# Fitting a helical minibinder to Protein SCO1/2

How can a small protein cover a surface that mixes bulky aromatic rings, low aliphatic patches and charged side chains? That is the chemical problem at this site on Protein SCO1/2 from Alphaproteobacteria. Every structure and effect described here is predicted, and none rests on a binding measurement.

Target sequence: MTQNLLLPPRFGLRAARICAAMLFTVTPAFGDHPGENLNQAMVGKEAAFEPIAAREVPEVKWTAPDGDTGSLDAMRGKITVLSFAPDACGSPCDAQQDQLSKTLAALNASAMREMVIFVTLRDTAPAVPAEQNWTAAQLSDVDRLGDTVNAFASVSARKDGAPMVHLLNREGAQVGIFHGSDFEPINLVLYINGLTHQRPHAEPGFWQRITGWFQ

Starting binder sequence: GKPPLSDKQTSEGARFMLDMLQELIDQGFSTDDVKFVVAVLAFLFSERTDLNNPDNAKLVNDLKDVADGDFDTPQDVADAAEEVADDYIAAVS

Backbone model:
């Protein structure tokens, strides 16, 4: 039947043009506050979401399984989705990582793959994830893992002990937290997409109609 | 969780997808915006259909290919998605 062979696998290189196209739109220099609107909308959609007033985070460094070092400063310019999964966490972190895997797979089906990086930090050297834009690594100062986790969690009003997914915007500021593993991956996808927005959103209710149809 | 969508419901979902893509095109959204919506819908179909059924797996994989495709216009994306939807609907009818 129709093969739809019009769909060459070169989309990844064309994703950079999406970013360039956004540079040509008339973007208000200031005053529209897109982060506030995004966070308010997500509060109404996802019980696991906690909005965070944008704040600077401590520098975090890691060693990847190949021996290369990385840091949050090096991730600026991309949306960073940060999680901590120490060995002692066990199945709650495993379940959360499963949800993150679904989330990234959805993002990587589009130009979003060039705009986002997932980082998972552990106390031991982890297996390398299949996705190119997911770094799983050991914190460089492993004895500081607990303090580092607490530095990101300290702004949260929730005290339930669930593992957290921290959302960092392109400037590296923490702007939100998804708690636990019961969040809908699509809501995290839409939140991450919203954090990239220098461009107009669809009409109000558009995304609710899409997600609501599949409920 | 929820039970998988039936073939009829999945066909209705594919038609709904085409309506949503046309709404974006009518509002002047870019090729890459339309492709992102296709990616979201491919994900939602993958979550709500039984992927052991080869018709459903093909639908999802073909939509992912559209979302990752190289197109000149937003309408070209929608046309490609329409071919995928039509192929699924024909296969399960």
């Amino acid at each position: 039947m129709t093969q739809n062979l019009l769909l060459p696998p070169r989309f990844g290189l064309r994703a950079a043009r999406i970013c360039a196209a956004m540079l040509f739109t008339v973007t208000p220099a200031f005053g529209d506050h897109p982060g506030e609107n995004l966070n308010q909308a997500m509060v109404g959609k996802e019980a696991a979401f906690e909005p965070i007033a944008a704040r600077e985070v401590p520098e975090v460094k890691w060693t990847a399984p190949d021996g290369d070092t990385g840091s949050l400063d090096a991730m600026r310019g991309k949306i960073t989705v940060l999680s901590f999964a120490p060995d002692a966490c066990g199945s709650p972190c495993d379940a959360q990582q499963d949800q993150l895997s679904k989330t990234l797979a959805a993002l990587n089906a589009s130009a979003m793959r060039e705009m986002v990086i997932f980082v998972t930090l552990r106390d031991t050297a982890p297996a390398v994830p299949a996705e190119q834009n997911w770094t799983a690594a050991q914190l460089s100062d492993v004895d500081r893992l607990g303090d580092t986790v607490n530095a990101f969690a300290s702004v949260s009003a929730r005290k339930d002990g669930a593992p957290m997914v921290h959302l960092l915007n392109r400037e590296g500021a923490q702007v939100g937290i998804f708690h636990g593993s019961d969040f809908e991956p699509i809501n995290l996808v839409l939140y991450i997409n919203g954090l990239t927005h220098q461009r107009p959103h669809a009409e109000p209710g558009f995304w609710q109609r899409i997600t609501g149809w599949f409920q | 969780g929820k039970p998988p969508l039936s073939d009829k419901q999945t066909s209705e979902g594919a038609r709904f997808m085409l309506d949503m893509l046309q709404e974006l095109i009518d509002q002047g959204f870019s090729t890459d915006d339309v492709k992102f919506v296709v990616a979201v819908l491919a994900f939602l179909f993958s979550e709500r259909t039984d992927l052991n059924n080869p018709d459903n797996a093909k639908l999802v994989n073909d939509l992912k290919d559209v979302a990752d495709g190289d197109f000149d216009t937003p309408q070209d994306v929608a046309d490609a998605a329409e071919e995928v939807a039509d192929d699924y609907i024909a296969a399960v009818s």

Helix 1 of the 93-residue binder lies against the target helix running from Phe206 to Phe214. Binder helix 2 spans that segment and the target helices around Ile186 and Ala109, while helix 3 reaches target Arg113. Each trial mutates the incumbent, the best design so far, and is compared with it.

## Helices 2 and 3

Problem: Trial 1 makes Ala39→Leu in binder helix 2. What does a larger hydrophobic side chain do here?

Solution: Predicted affinity falls sharply, so Ala39 stays. Alanine rests against target Ala109, and leucine reaches Ser110 as well. The added contact brings no net benefit, which suggests that there is little room between these helices.

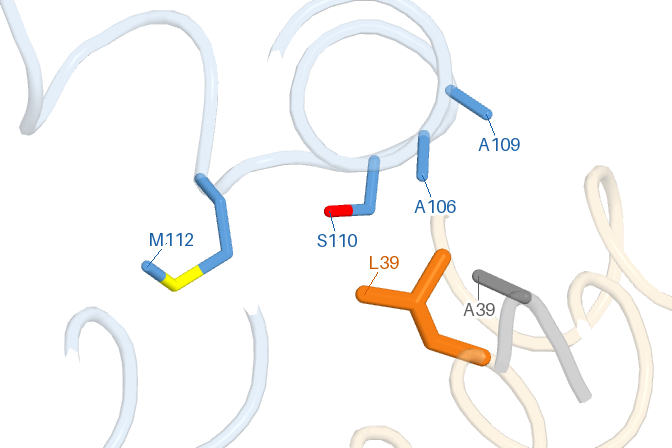
Ala39→Leu, with the old side chain in gray, the new one in orange, and target Ala106, Ala109, Ser110 and Met112 in blue. These views use one predicted model apiece and draw its polar contacts as dashes; the text follows the consensus of the predictions, so the two can differ.

Problem: How does Asp68→Gly, in helix 3, fare in trial 2?

Solution: It scores above the incumbent and replaces it. Aspartate forms a salt bridge with target Arg113, whereas glycine makes a backbone-to-backbone hydrogen bond with target Ala109. Having no side chain may let the two main chains approach more closely.

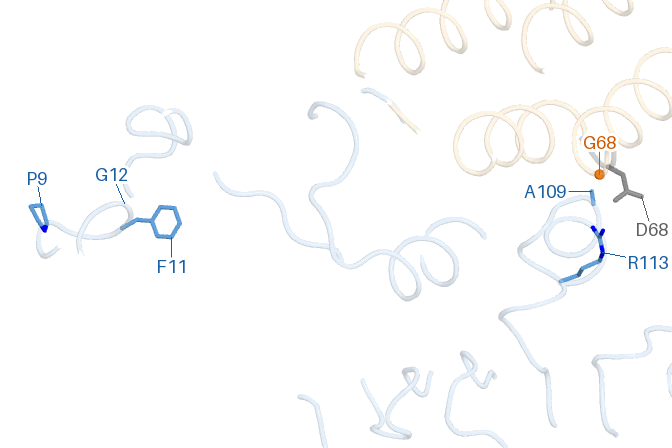
Asp68→Gly, shown with target residues including Ala109 and Arg113.

Problem: Trial 3 makes Phe43→Leu in helix 2. How does a branched side chain compare with a ring?

Solution: The variant is predicted to bind far more weakly and is dropped. Both residues touch target Ala106, Pro185 and Ile186, but binder Ala39 loses its contact with target Ala109. Leucine probably fills this nonpolar patch less completely than the broad ring.

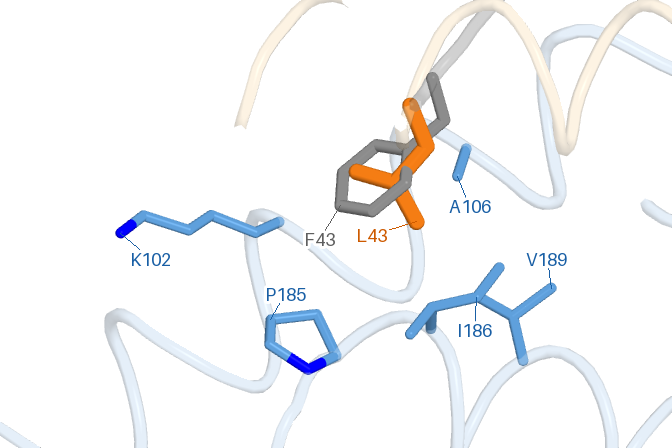
Phe43→Leu among target Lys102, Ala106, Pro185, Ile186 and Val189.

## Helix 1 and the target loop

Problem: What follows from Gln27→Ala in helix 1, the mutation in trial 4?

Solution: It is expected to reduce affinity, and Gln27 is retained. Glutamine lies against Glu203 in a target loop, while alanine has no lasting partner. New contacts, from binder Glu23 to target Phe206 and binder Phe29 to target Pro200, apparently fail to compensate.

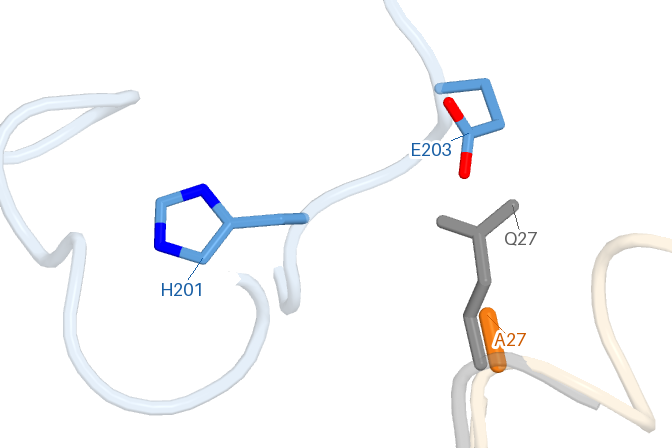
Gln27→Ala near target His201 and Glu203.

## Opposite target Ala109

Problem: Trial 5 makes Ala39→Gln. How does a flexible, polar side chain fare in this part of helix 2?

Solution: It scores far below the incumbent and is discarded. Alanine sits against target Ala109, but the glutamine variant cannot be placed reliably, so its contacts are unknown. Crowding would be consistent with the leucine result.

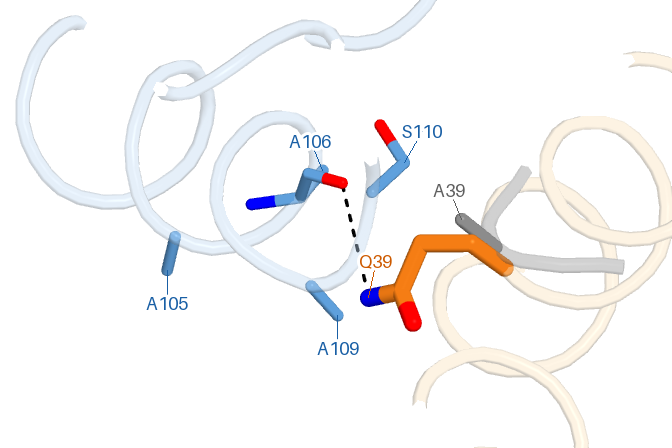
Ala39→Gln with target Ala105, Ala106, Ala109 and Ser110.

Problem: Trial 6 reverses a charge in helix 3 with Lys64→Glu. What happens?

Solution: Predicted affinity falls steeply, and Lys64 remains. Either residue only grazes target Ala109, so the contacts do not explain the loss. An electrostatic effect, on the target or within the already acidic binder, is one possibility.

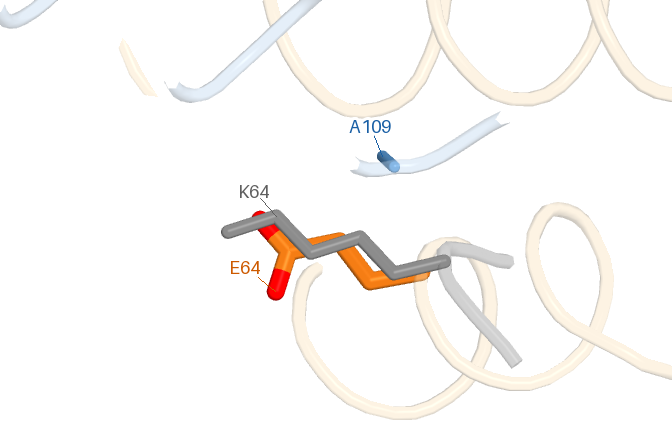
Lys64→Glu beside target Ala109.

## Along helix 2

Problem: In trial 7, what is the effect of Leu41→Phe?

Solution: The variant is predicted to bind more tightly and becomes the incumbent. Phenylalanine keeps leucine's partners, target Ile210 and Phe214, although binder Glu12 loses touch with target Trp213. The ring may cover the same hydrophobic pair more fully.

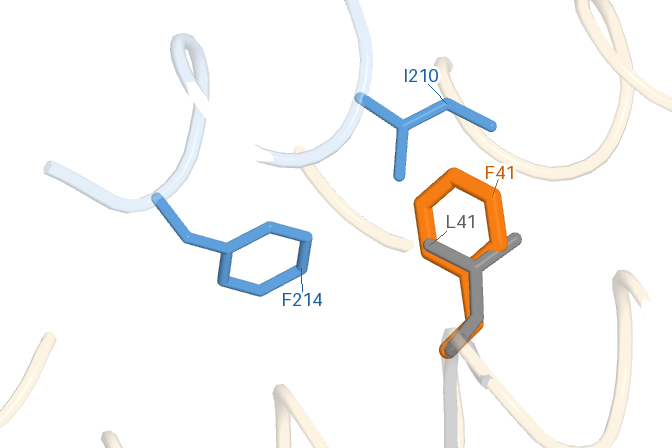
Leu41→Phe against target Ile210 and Phe214, with the old binder superimposed on the new pose.

Problem: Trial 8 removes a positive charge with Lys35→Gln. How does the design respond?

Solution: Predicted affinity rises, and Gln35 is carried forward. Both side chains merely brush target Ser110, and binder Ala39 ceases to sit firmly against target Ala109. The contacts offer no clear reason for the gain.

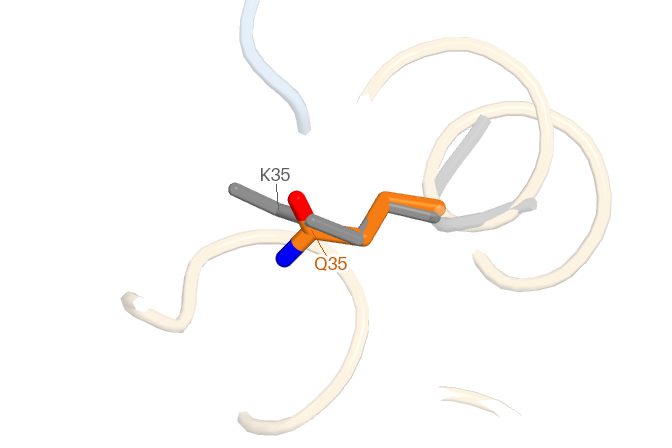
Lys35→Gln, with no target residue near enough to be drawn.

Problem: Trial 9 applies Phe43→Leu with Phe41 and Gln35 now present. What is the result in this background?

Solution: Leucine again scores far below the incumbent, so Phe43 stays. It keeps target Ala106 and Ile186 but loses Pro185, while binder Ala67 gains a contact with target Ala109. A large penalty in both backgrounds points to a preference for the ring's size or shape.

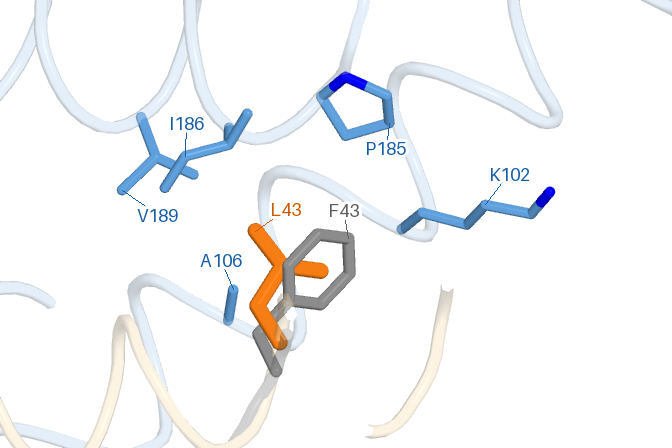
Phe43→Leu in the new background, with target Lys102, Ala106, Pro185, Ile186 and Val189.

## Around target Trp213 and Phe214

Problem: What does Arg48→His, in helix 2, do in trial 10?

Solution: Predicted affinity is about unchanged, and the incumbent keeps Arg48. Histidine still lies against target Phe214 but lacks arginine's hydrogen bond to that residue's backbone. The bond seems to contribute little.

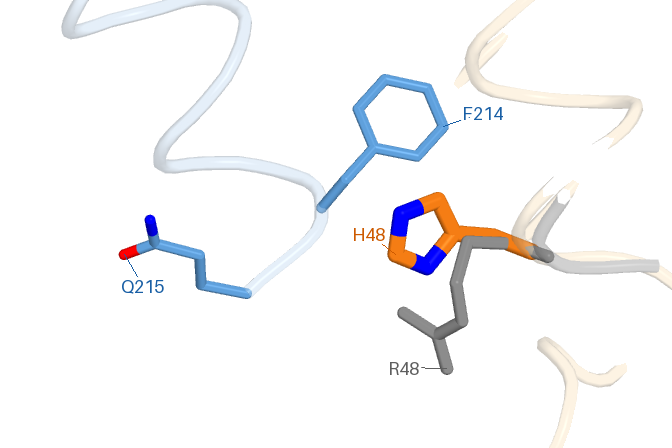
Arg48→His beside target Phe214 and Gln215.

Problem: Trial 11 puts a ring on helix 1 with Gln9→Tyr. How does it score?

Solution: It scores about level with the incumbent and is not adopted. Glutamine hardly reaches target Trp213, whereas tyrosine rests on it and hydrogen-bonds to its backbone. Binder Glu12 also regains that tryptophan, but binder Lys2 loses target Gln215. The changes may cancel, especially as a new hydrogen bond usually replaces one to water.

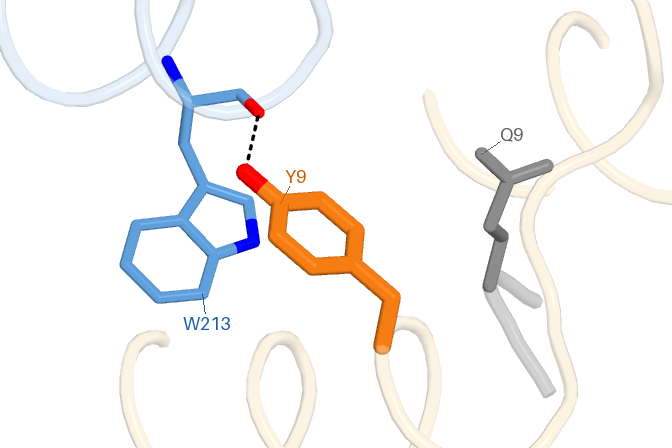
Gln9→Tyr next to target Trp213.

## The nonpolar faces of helices 1 and 2

Problem: In trial 12, how does Ala39→Tyr in helix 2 fare?

Solution: It is expected to reduce affinity greatly, so alanine is kept. Ala39 only skims target Ala106, Ala109 and Ser110, while tyrosine presses on the two alanines and hydrogen-bonds to the Ala106 backbone. Binder Asp33 gains a salt bridge with target Arg199, but binder Gly68 loses its backbone bond to target Ala109. As with leucine and glutamine, extra bulk plausibly obstructs a close approach.

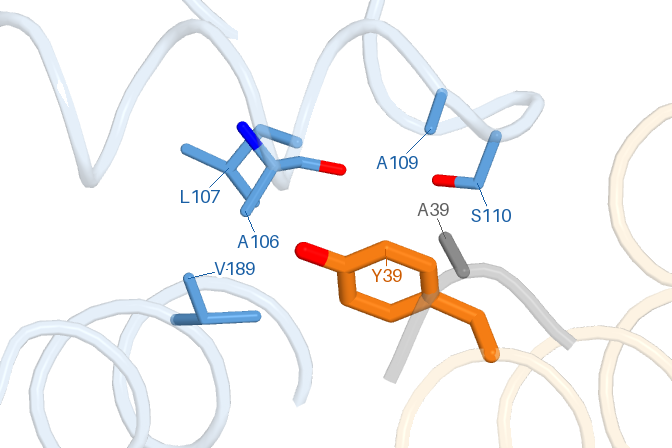
Ala39→Tyr among target Ala106, Leu107, Ala109, Ser110 and Val189.

Problem: Trial 13 makes Phe16→Ile in helix 1. What is the outcome?

Solution: The variant is predicted to bind more weakly and is set aside. Phenylalanine spans target Arg209, Ile210 and Trp213, whereas isoleucine reaches only Trp213. Binder Glu12 picks up that tryptophan, but binder Val40 loses target Trp207. The ring's reach probably matters.

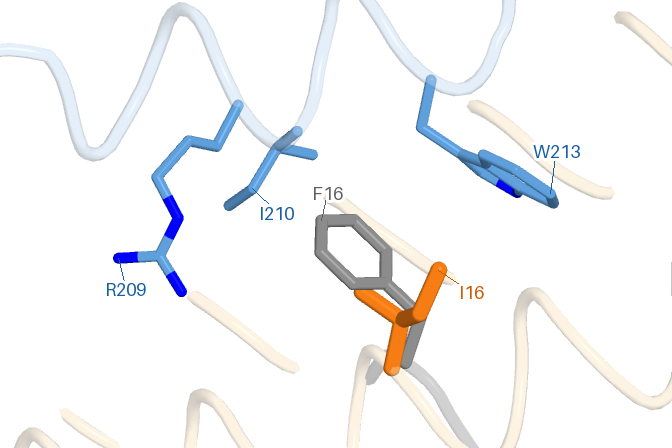
Phe16→Ile facing target Arg209, Ile210 and Trp213.

Problem: Trial 14 adds a hydroxyl in helix 2 through Phe43→Tyr. What changes?

Solution: Predicted affinity holds roughly steady, and Phe43 remains. Tyrosine keeps target Ala106 and Ile186 but loses Pro185. Leucine has the same partners in trial 9, so the aromatic ring appears to matter more than the proline contact.

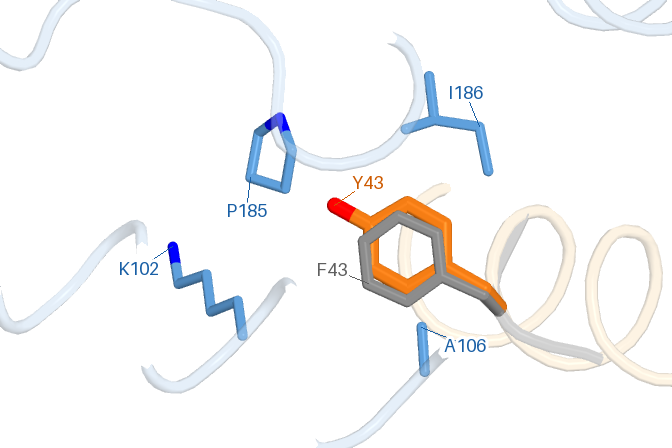
Phe43→Tyr with target Lys102, Ala106, Pro185 and Ile186.

Problem: What does the same substitution do nearby, as Phe41→Tyr in trial 15?

Solution: It scores below the incumbent, which keeps Phe41. Tyrosine retains target Ile210 and Phe214 and adds a hydrogen bond to the Ile210 backbone. Binder Leu5 and Glu12 gain target Trp213, and binder Leu24 gains target Ile210. However, binder Phe16 and Met20 both lose that isoleucine, and Met20 also loses target Phe206. Accommodating the hydroxyl may disturb more valuable packing by helix 1.

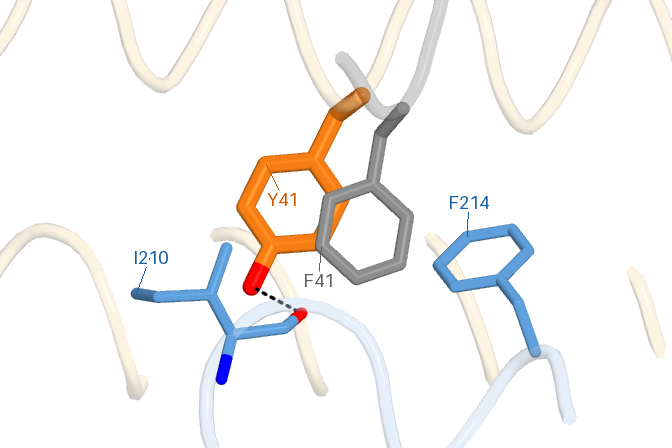
Phe41→Tyr against target Ile210 and Phe214.

## The whole interface

The best design carries Lys35→Gln, Leu41→Phe and Asp68→Gly. It scores far above the start, and its interface is predicted with confidence.

Final binder sequence: GKPPLSDKQTSEGARFMLDMLQELIDQGFSTDDVQFVVAVFAFLFSERTDLNNPDNAKLVNDLKDVAGGDFDTPQDVADAAEEVADDYIAAVS

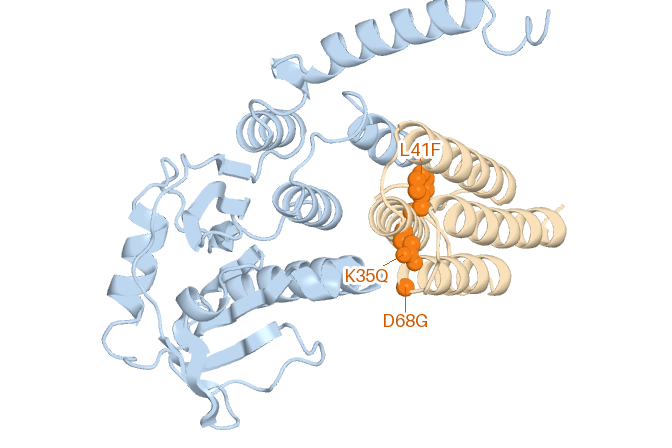
The final complex, with the target in pale blue, the binder in pale orange and the side chains that differ from the start as orange spheres.

The predictions favor a broad hydrophobic face with well-placed rings. Binder positions 16 and 41 do best with phenylalanine against the target helix bearing Ile210, and position 43 takes phenylalanine or tyrosine over target Ala106 and Ile186. Binder Met20, Leu24, Phe36, Val37, Val40, Leu44 and Phe45 extend the modelled face, and Glu23 pairs with target Arg209, though no trial mutates these positions.

Near target Ala109, the predictions favor small binder residues, alanine at 39 and glycine at 68. At the binder's margins they prefer glutamine at 27 and 35, and lysine over glutamate at 64. They disfavor bulk at 39, branched aliphatic replacements for the rings at 16 and 43, and a hydroxyl at 41. Extra side-chain hydrogen bonds to the target backbone bring no predicted gain in these variants.